The target is a type II toxin-antitoxin system HicB family antitoxin from Longimicrobium sp.

Target sequence: MIYRDYTASYEFDADDGVLHGRVEGIRDIVTFEAERVEDLEREFQISVDVYLEHCARKGREPNRPGEQRKRAAS

Starting nanobody, numbered sequentially along the chain: QVQLVESGGGLVQAGGSLRLSCAASGRSLSTYNMGWFRQAPGKEREFVAVVEGIGGSTDYAHSVKGRFTISRDNAKNTVYLQMNSLKPEDTAVYYCAVGRIFTRSGDPDYWGQGTQVTVSS

Predicted starting complex, target first:
């Protein structure tokens, strides 16, 4: 799954009975879950949009895959 | 409705140890990311540690790495912070934080009430 340059992986979590997704390749943690496979892409896109909105609200640059190697100058 | 109850704070001498606990209720949080922030008097709240819900990966602030260990017990819906080699600079109110999104700038889904940790020299 790709959305706004972010990628995600997912797995079935048998203990909680949900599909659990994680945005990959960034230091910040962005996760989502869905009950059905057909909901995964929507939940992924929502989580990315919420993450980016949070970063904008804080005046902070979002982490980006492959670009997170930039030094964070205070 | 999720509620976070923190415990384990207190007064300790420099070089000592404390273990903070944050017990969650209301639902299973096994897939949520859980962690800790702290706020010293006159300072901004800062990230301390996080453990991911799935996979159990951890991350730490540079100032505590090697001294603090975060862990979780999903059966008890609880996150722990083992704090060793405590320094006066670790004095702060420590806040439990839980969320699907967990950033170092802090905007989790849920916050605890905070527990005071005071490290005397």

All structures and binding changes described here are computational predictions, not experimental observations.

The first design combined Ile54→Phe in the nanobody's CDR2 with Thr103→Gly in CDR3. Ile54 had rested against the target's Asp13 and His20, and Thr103 against its Asp28 and Tyr51. Predicted affinity increased, and both mutations were kept. Phe54 reached the target's Glu11 as well, perhaps because a flat ring covers more of that strand surface. Gly103 only grazed Asp28, while nearby Ser105 gained hydrogen bonds to the target. Either mutation could have driven the gain.

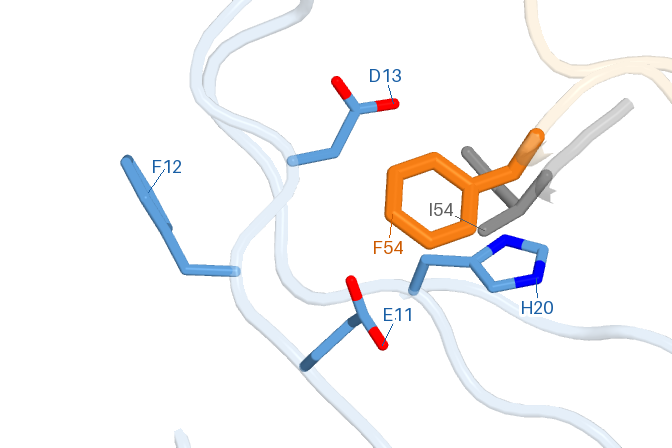
Ile54→Phe near Glu11, Asp13 and His20, with the old side chain in gray, the new one in orange and target residues in blue. In every panel, a dashed line is a polar contact in that particular model; some don't hold up in repeat predictions, and the text doesn't count them.

Next came Ser105→Asn in CDR3, where the serine had hydrogen-bonded through its backbone to the target's Asp28, and also to the backbone of Glu61. This design was superior by the score and became the best so far. Asn105 kept those bonds, added a side-chain hydrogen bond to Asp28 and packed against Asp28 and Cys55. The longer amide probably fitted this polar site more fully.

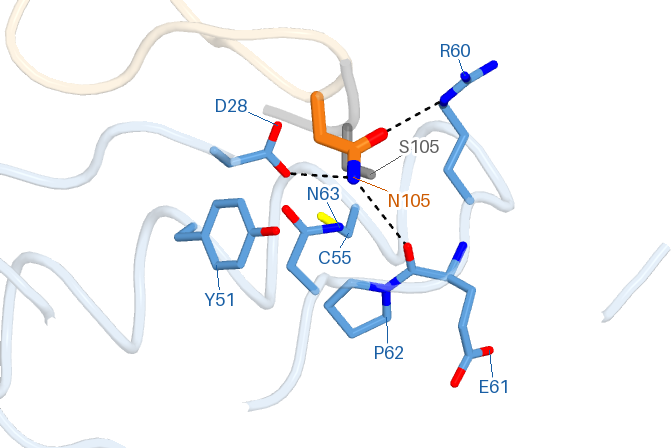
Ser105→Asn among the target's Asp28, Cys55 and Glu61.

Thr31→His in CDR1 was then paired with Gly103→Arg. The nanobody's Thr31 had touched the target's Asp16 and hydrogen-bonded to Glu33, while Gly103 made almost no contact. The pair greatly underperformed in silico and was dropped. No reliable binding pose emerged, so crowding by either larger side chain is only a guess.

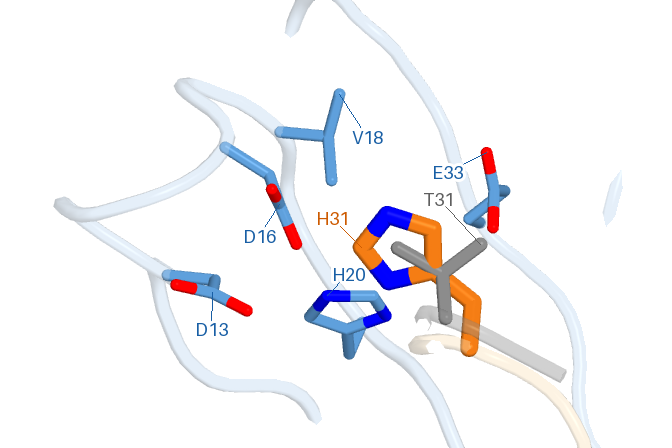
Thr31→His near the target's Asp16 and Glu33.

Phe102→Ile changed a CDR3 residue whose backbone hydrogen-bonded to that of the target's Ile29. Predicted affinity fell sharply, so the phenylalanine stayed. The backbone bond survived, and neighboring Ile101 even gained contact with the target's Ser47, so the contacts do not explain the loss.

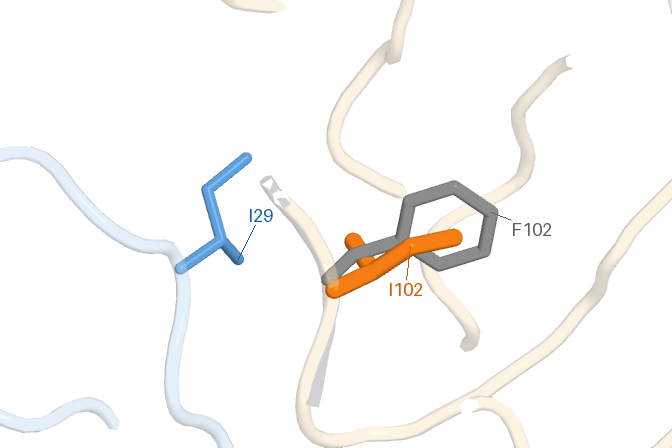
Phe102→Ile beside the target's Ile29.

Another design joined Glu52→Tyr in CDR2 to the reversal Asn105→Ser. Glu52 had formed a salt bridge with the target's Arg22 and touched Ile29, and Asn105 had linked Asp28 and Glu61. The result was far inferior to the best design so far by the score, with no dependable pose. Tyrosine cannot make that salt bridge, but serine had already scored below asparagine at 105, so both may have contributed.

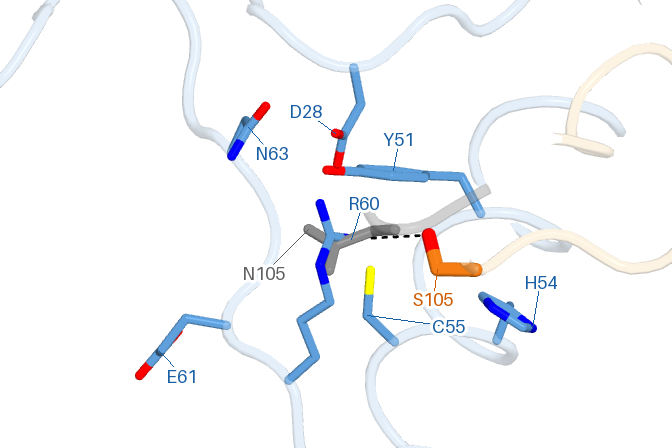
Asn105→Ser near the target's Asp28, Cys55 and Glu61.

Asn105→Leu was tested alone, replacing the amide that sat between the target's Asp28, Cys55 and Glu61. This nanobody was predicted to bind much more weakly and could not be placed confidently. Leucine is about the size of asparagine but has no side-chain hydrogen-bonding groups, which suggests that this site needed polarity as well as fit.

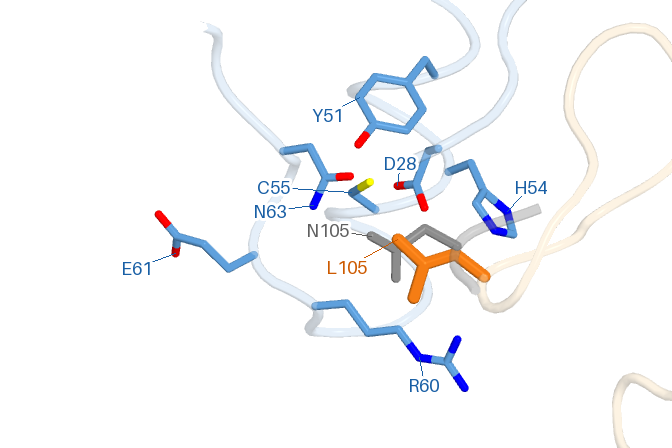
Asn105→Leu with the target's Asp28, Cys55 and Glu61.

Arg104→Leu in CDR3 came together with Asn105→Ser. Arg104 had bonded through its backbone to the target's Asp28, the partner it shared with Asn105, and lay close to the similarly charged Arg60. Predicted affinity decreased steeply, and neither mutation was kept. Leu104 preserved the backbone bond and removed the charge repulsion, but Ser105 lost the packing against Asp28 and Cys55. That loss may have outweighed any electrostatic relief, or leucine itself may have been unsuitable.

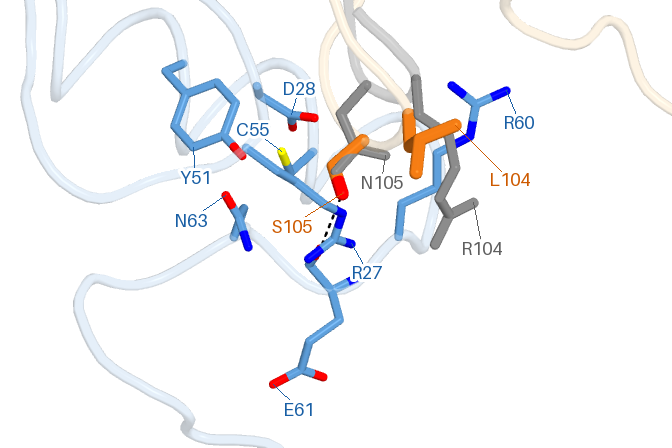
Arg104→Leu and Asn105→Ser near the target's Arg27, Asp28 and Arg60.

The following design carried Ser30→Arg in CDR1 and Gly106→Ser in CDR3. Ser30 had hydrogen-bonded to the target's Asp16, and the Gly106 backbone to its His54. In silico, the combination underperformed by a wide margin and was set aside. Arg30 made a salt bridge with Asp16, and Ser106 packed against Tyr51 and His54. However, backbone hydrogen bonds from the nanobody's Gly106, Asn105 and framework Tyr60 disappeared, hinting that the new contacts came at the expense of the existing fit.

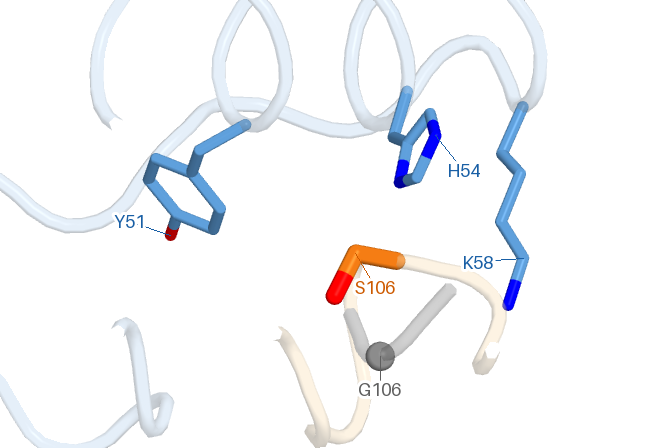
Gly106→Ser beside the target's Tyr51, His54 and Lys58.

Ile101→Met in CDR3 was combined with Asn105→Ser. Ile101 had nestled against the target's Val30, Val50 and Tyr51, and Asn105 against Asp28 and Cys55. The score rated this design far inferior, and it went no further. Met101 traded Val30 for His54, while Ser105 lost the side-chain bond to Asp28. Branched isoleucine may fill the hydrophobic patch better than flexible methionine, though the change at 105 clouds the comparison.

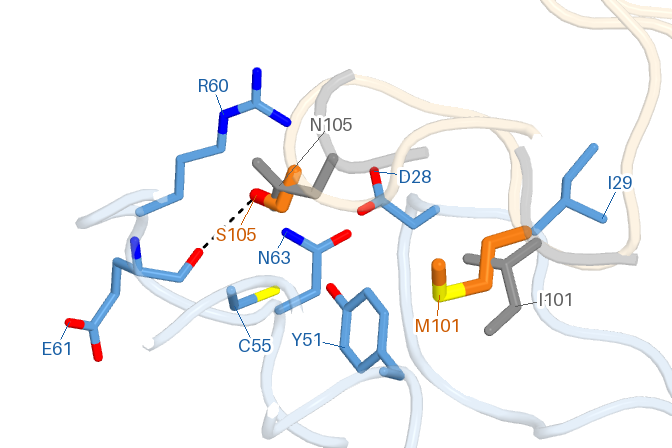
Ile101→Met and Asn105→Ser near the target's Asp28, Ile29 and Tyr51.

Asn33→Leu in CDR1 and Asn105→Lys replaced amides that had hydrogen-bonded to the target, the former to Thr31 and the latter to Asp28 and Glu61. Much weaker binding was predicted, with no trustworthy pose, and both asparagines stayed. Leucine could not supply the side-chain bond at 33, and lysine may have been too long or too near the target's positive Arg60.

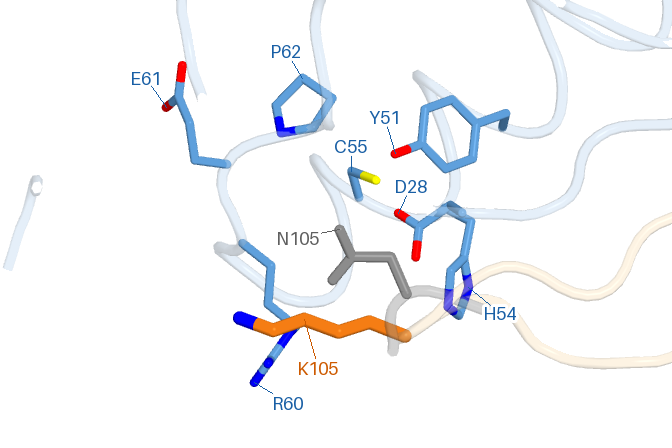
Asn105→Lys laid onto the earlier design's pose, near the target's Asp28, Arg60 and Glu61.

Leu29→Phe in CDR1 accompanied Arg100→Lys in CDR3. Leu29 had no consistent target contact, whereas Arg100 bonded through its backbone to the target's Thr31, formed a salt bridge with Glu33 and packed against both. This design was predicted to bind more tightly, and both mutations were carried forward. Lys100 retained the backbone bonds and salt bridge but lost the packing, and Phe29 still made no steady contact. The contacts offer no explanation for the gain, which cannot be assigned to either mutation.

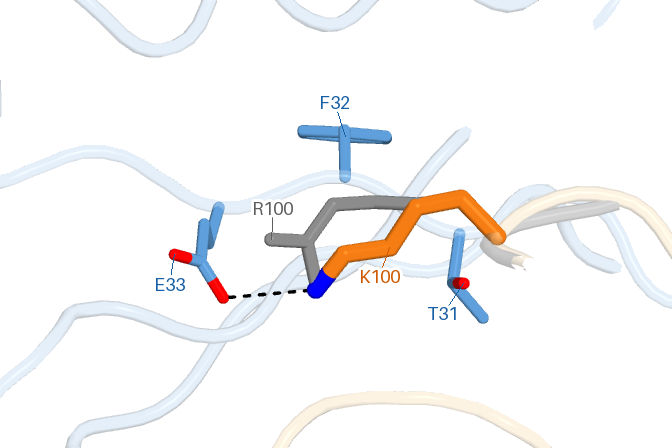
Arg100→Lys alongside the target's Thr31, Phe32 and Glu33.

Ser30→Tyr and Asn105→His put rings in place of the serine bonded to the target's Asp16 and the asparagine held among Asp28, Cys55, Arg60 and Glu61. The pair was far inferior by the score and was discarded. No convincing pose was found. Both rings can form hydrogen bonds, so bulk or geometry may have been the obstacle.

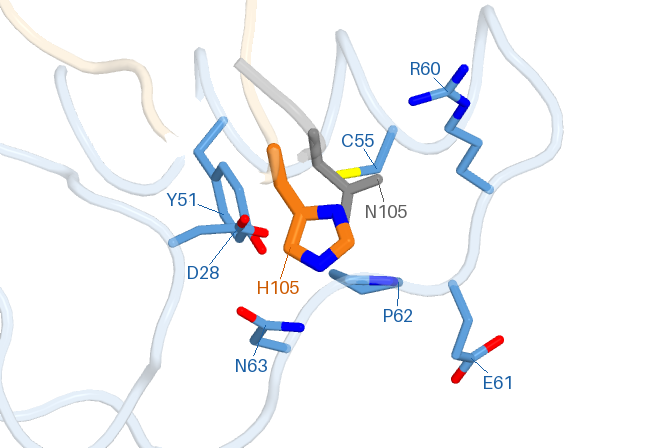
Asn105→His laid onto the earlier design's pose, among the target's Asp28, Cys55 and Arg60.

Gly106→Asp and Asp107→Glu altered neighboring CDR3 residues that met the target's His54, through a backbone hydrogen bond and packing respectively. Predicted affinity dropped heavily, the pose became uncertain, and neither was retained. Extra negative charge might seem to suit the target's nearby Arg57 and Lys58, but this result and the earlier one with serine would both fit a need for glycine's flexibility at 106. Neither test isolated that position.

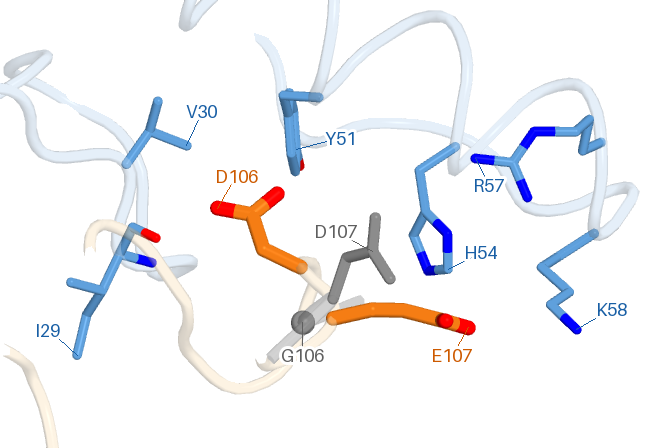
Gly106→Asp and Asp107→Glu laid onto the earlier design's pose, near the target's His54, Arg57 and Lys58.

Phe102→Trp enlarged the residue whose backbone paired with the target's Ile29. It badly underperformed the best design so far in silico and was rejected. The pairing persisted, although the nanobody's Tyr60 lost its backbone bond to the target's Arg27. Since isoleucine had also fared poorly, phenylalanine's particular shape may support the loop in a way the target contacts do not reveal.

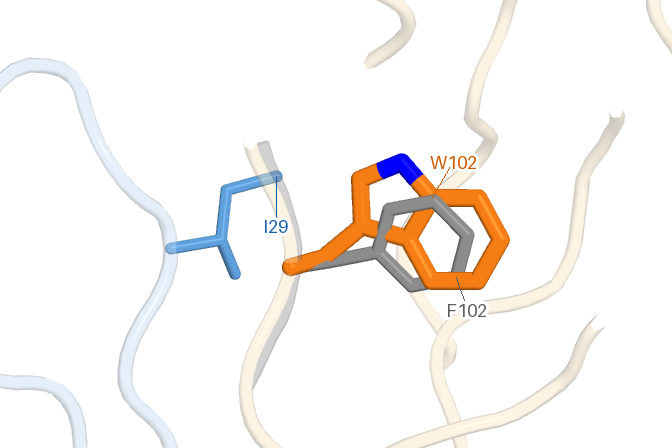
Phe102→Trp next to the target's Ile29.

Asn33→Ile was tried with Asp107→Tyr. Asn33 had hydrogen-bonded to the target's Thr31, and Asp107 had leaned on its His54. The model predicted far weaker binding, so neither was adopted. Ile33 packed against the target's Ile29 and Tyr107 still touched His54, but the bonds to Thr31 and Arg27 were gone. Hydrophobic contact may have been a poor substitute for those bonds, or Asp107's charge may have mattered beside a basic helix.

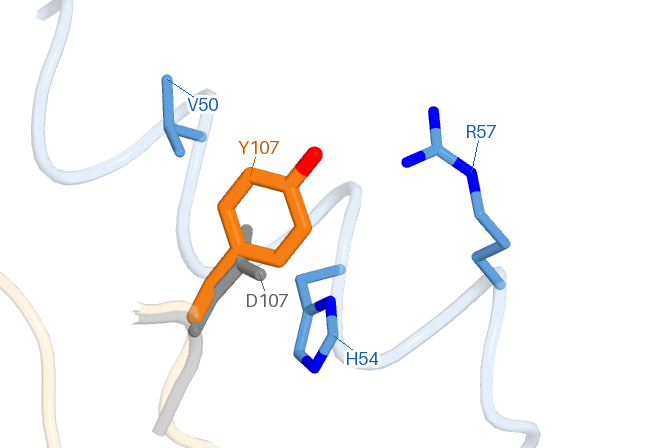
Asp107→Tyr near the target's Val50, His54 and Arg57.

Gly103→Ile added a branched side chain where the nanobody had only brushed the target's Asp28. Predicted affinity decreased greatly, and glycine remained. Ile103 packed against Asp28, Tyr51, His54 and Arg60, but the nanobody's Arg104 and Asn105 lost their backbone bonds to Asp28, and Arg104 its bond to Arg60. Filling the space probably displaced the loop, consistent with threonine and arginine at 103 also appearing in lower-scoring designs.

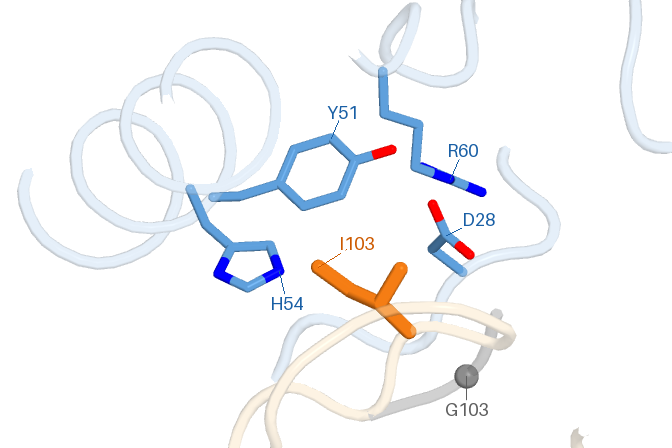
Gly103→Ile among the target's Asp28, Tyr51, His54 and Arg60.

The best design overall carried Leu29→Phe, Ile54→Phe, Arg100→Lys, Thr103→Gly and Ser105→Asn. It was predicted to bind far more tightly than the starting nanobody, with a confidently modelled interface.

Final sequence: QVQLVESGGGLVQAGGSLRLSCAASGRSFSTYNMGWFRQAPGKEREFVAVVEGFGGSTDYAHSVKGRFTISRDNAKNTVYLQMNSLKPEDTAVYYCAVGKIFGRNGDPDYWGQGTQVTVSS

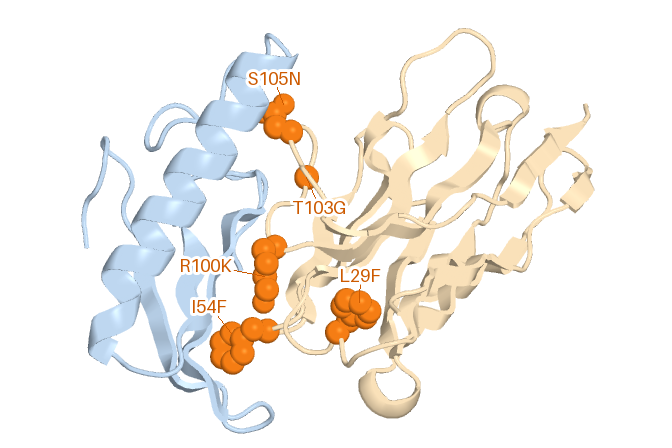
The final complex, with the target in pale blue, the nanobody in pale orange and side chains that differ from the start as orange spheres.

For this target, the predictions favor a CDR3 whose backbone lies closely along the stretch from Asp28 to Thr31. The clearest side-chain preferences in the nanobody, each supported by single mutations, are asparagine at 105 to bond with the target's Asp28 and Glu61, phenylalanine at 102, and glycine at 103 to leave the loop room. With less direct evidence, they favor a positive residue at 100 facing Glu33, isoleucine at 101 on the Val30, Val50 and Tyr51 patch, and glycine at 106 beside His54.

Outside CDR3, the preferred design has small polar residues at 30, 31 and 33, an aromatic ring at 54 over the target's Glu11, Asp13 and His20, and acidic residues at 52 and 59 opposite its Arg22 and Arg27. The predictions argue against bulk at 103, a hydrophobic side chain at 105, and extra packing or salt bridges gained at the cost of backbone hydrogen bonds.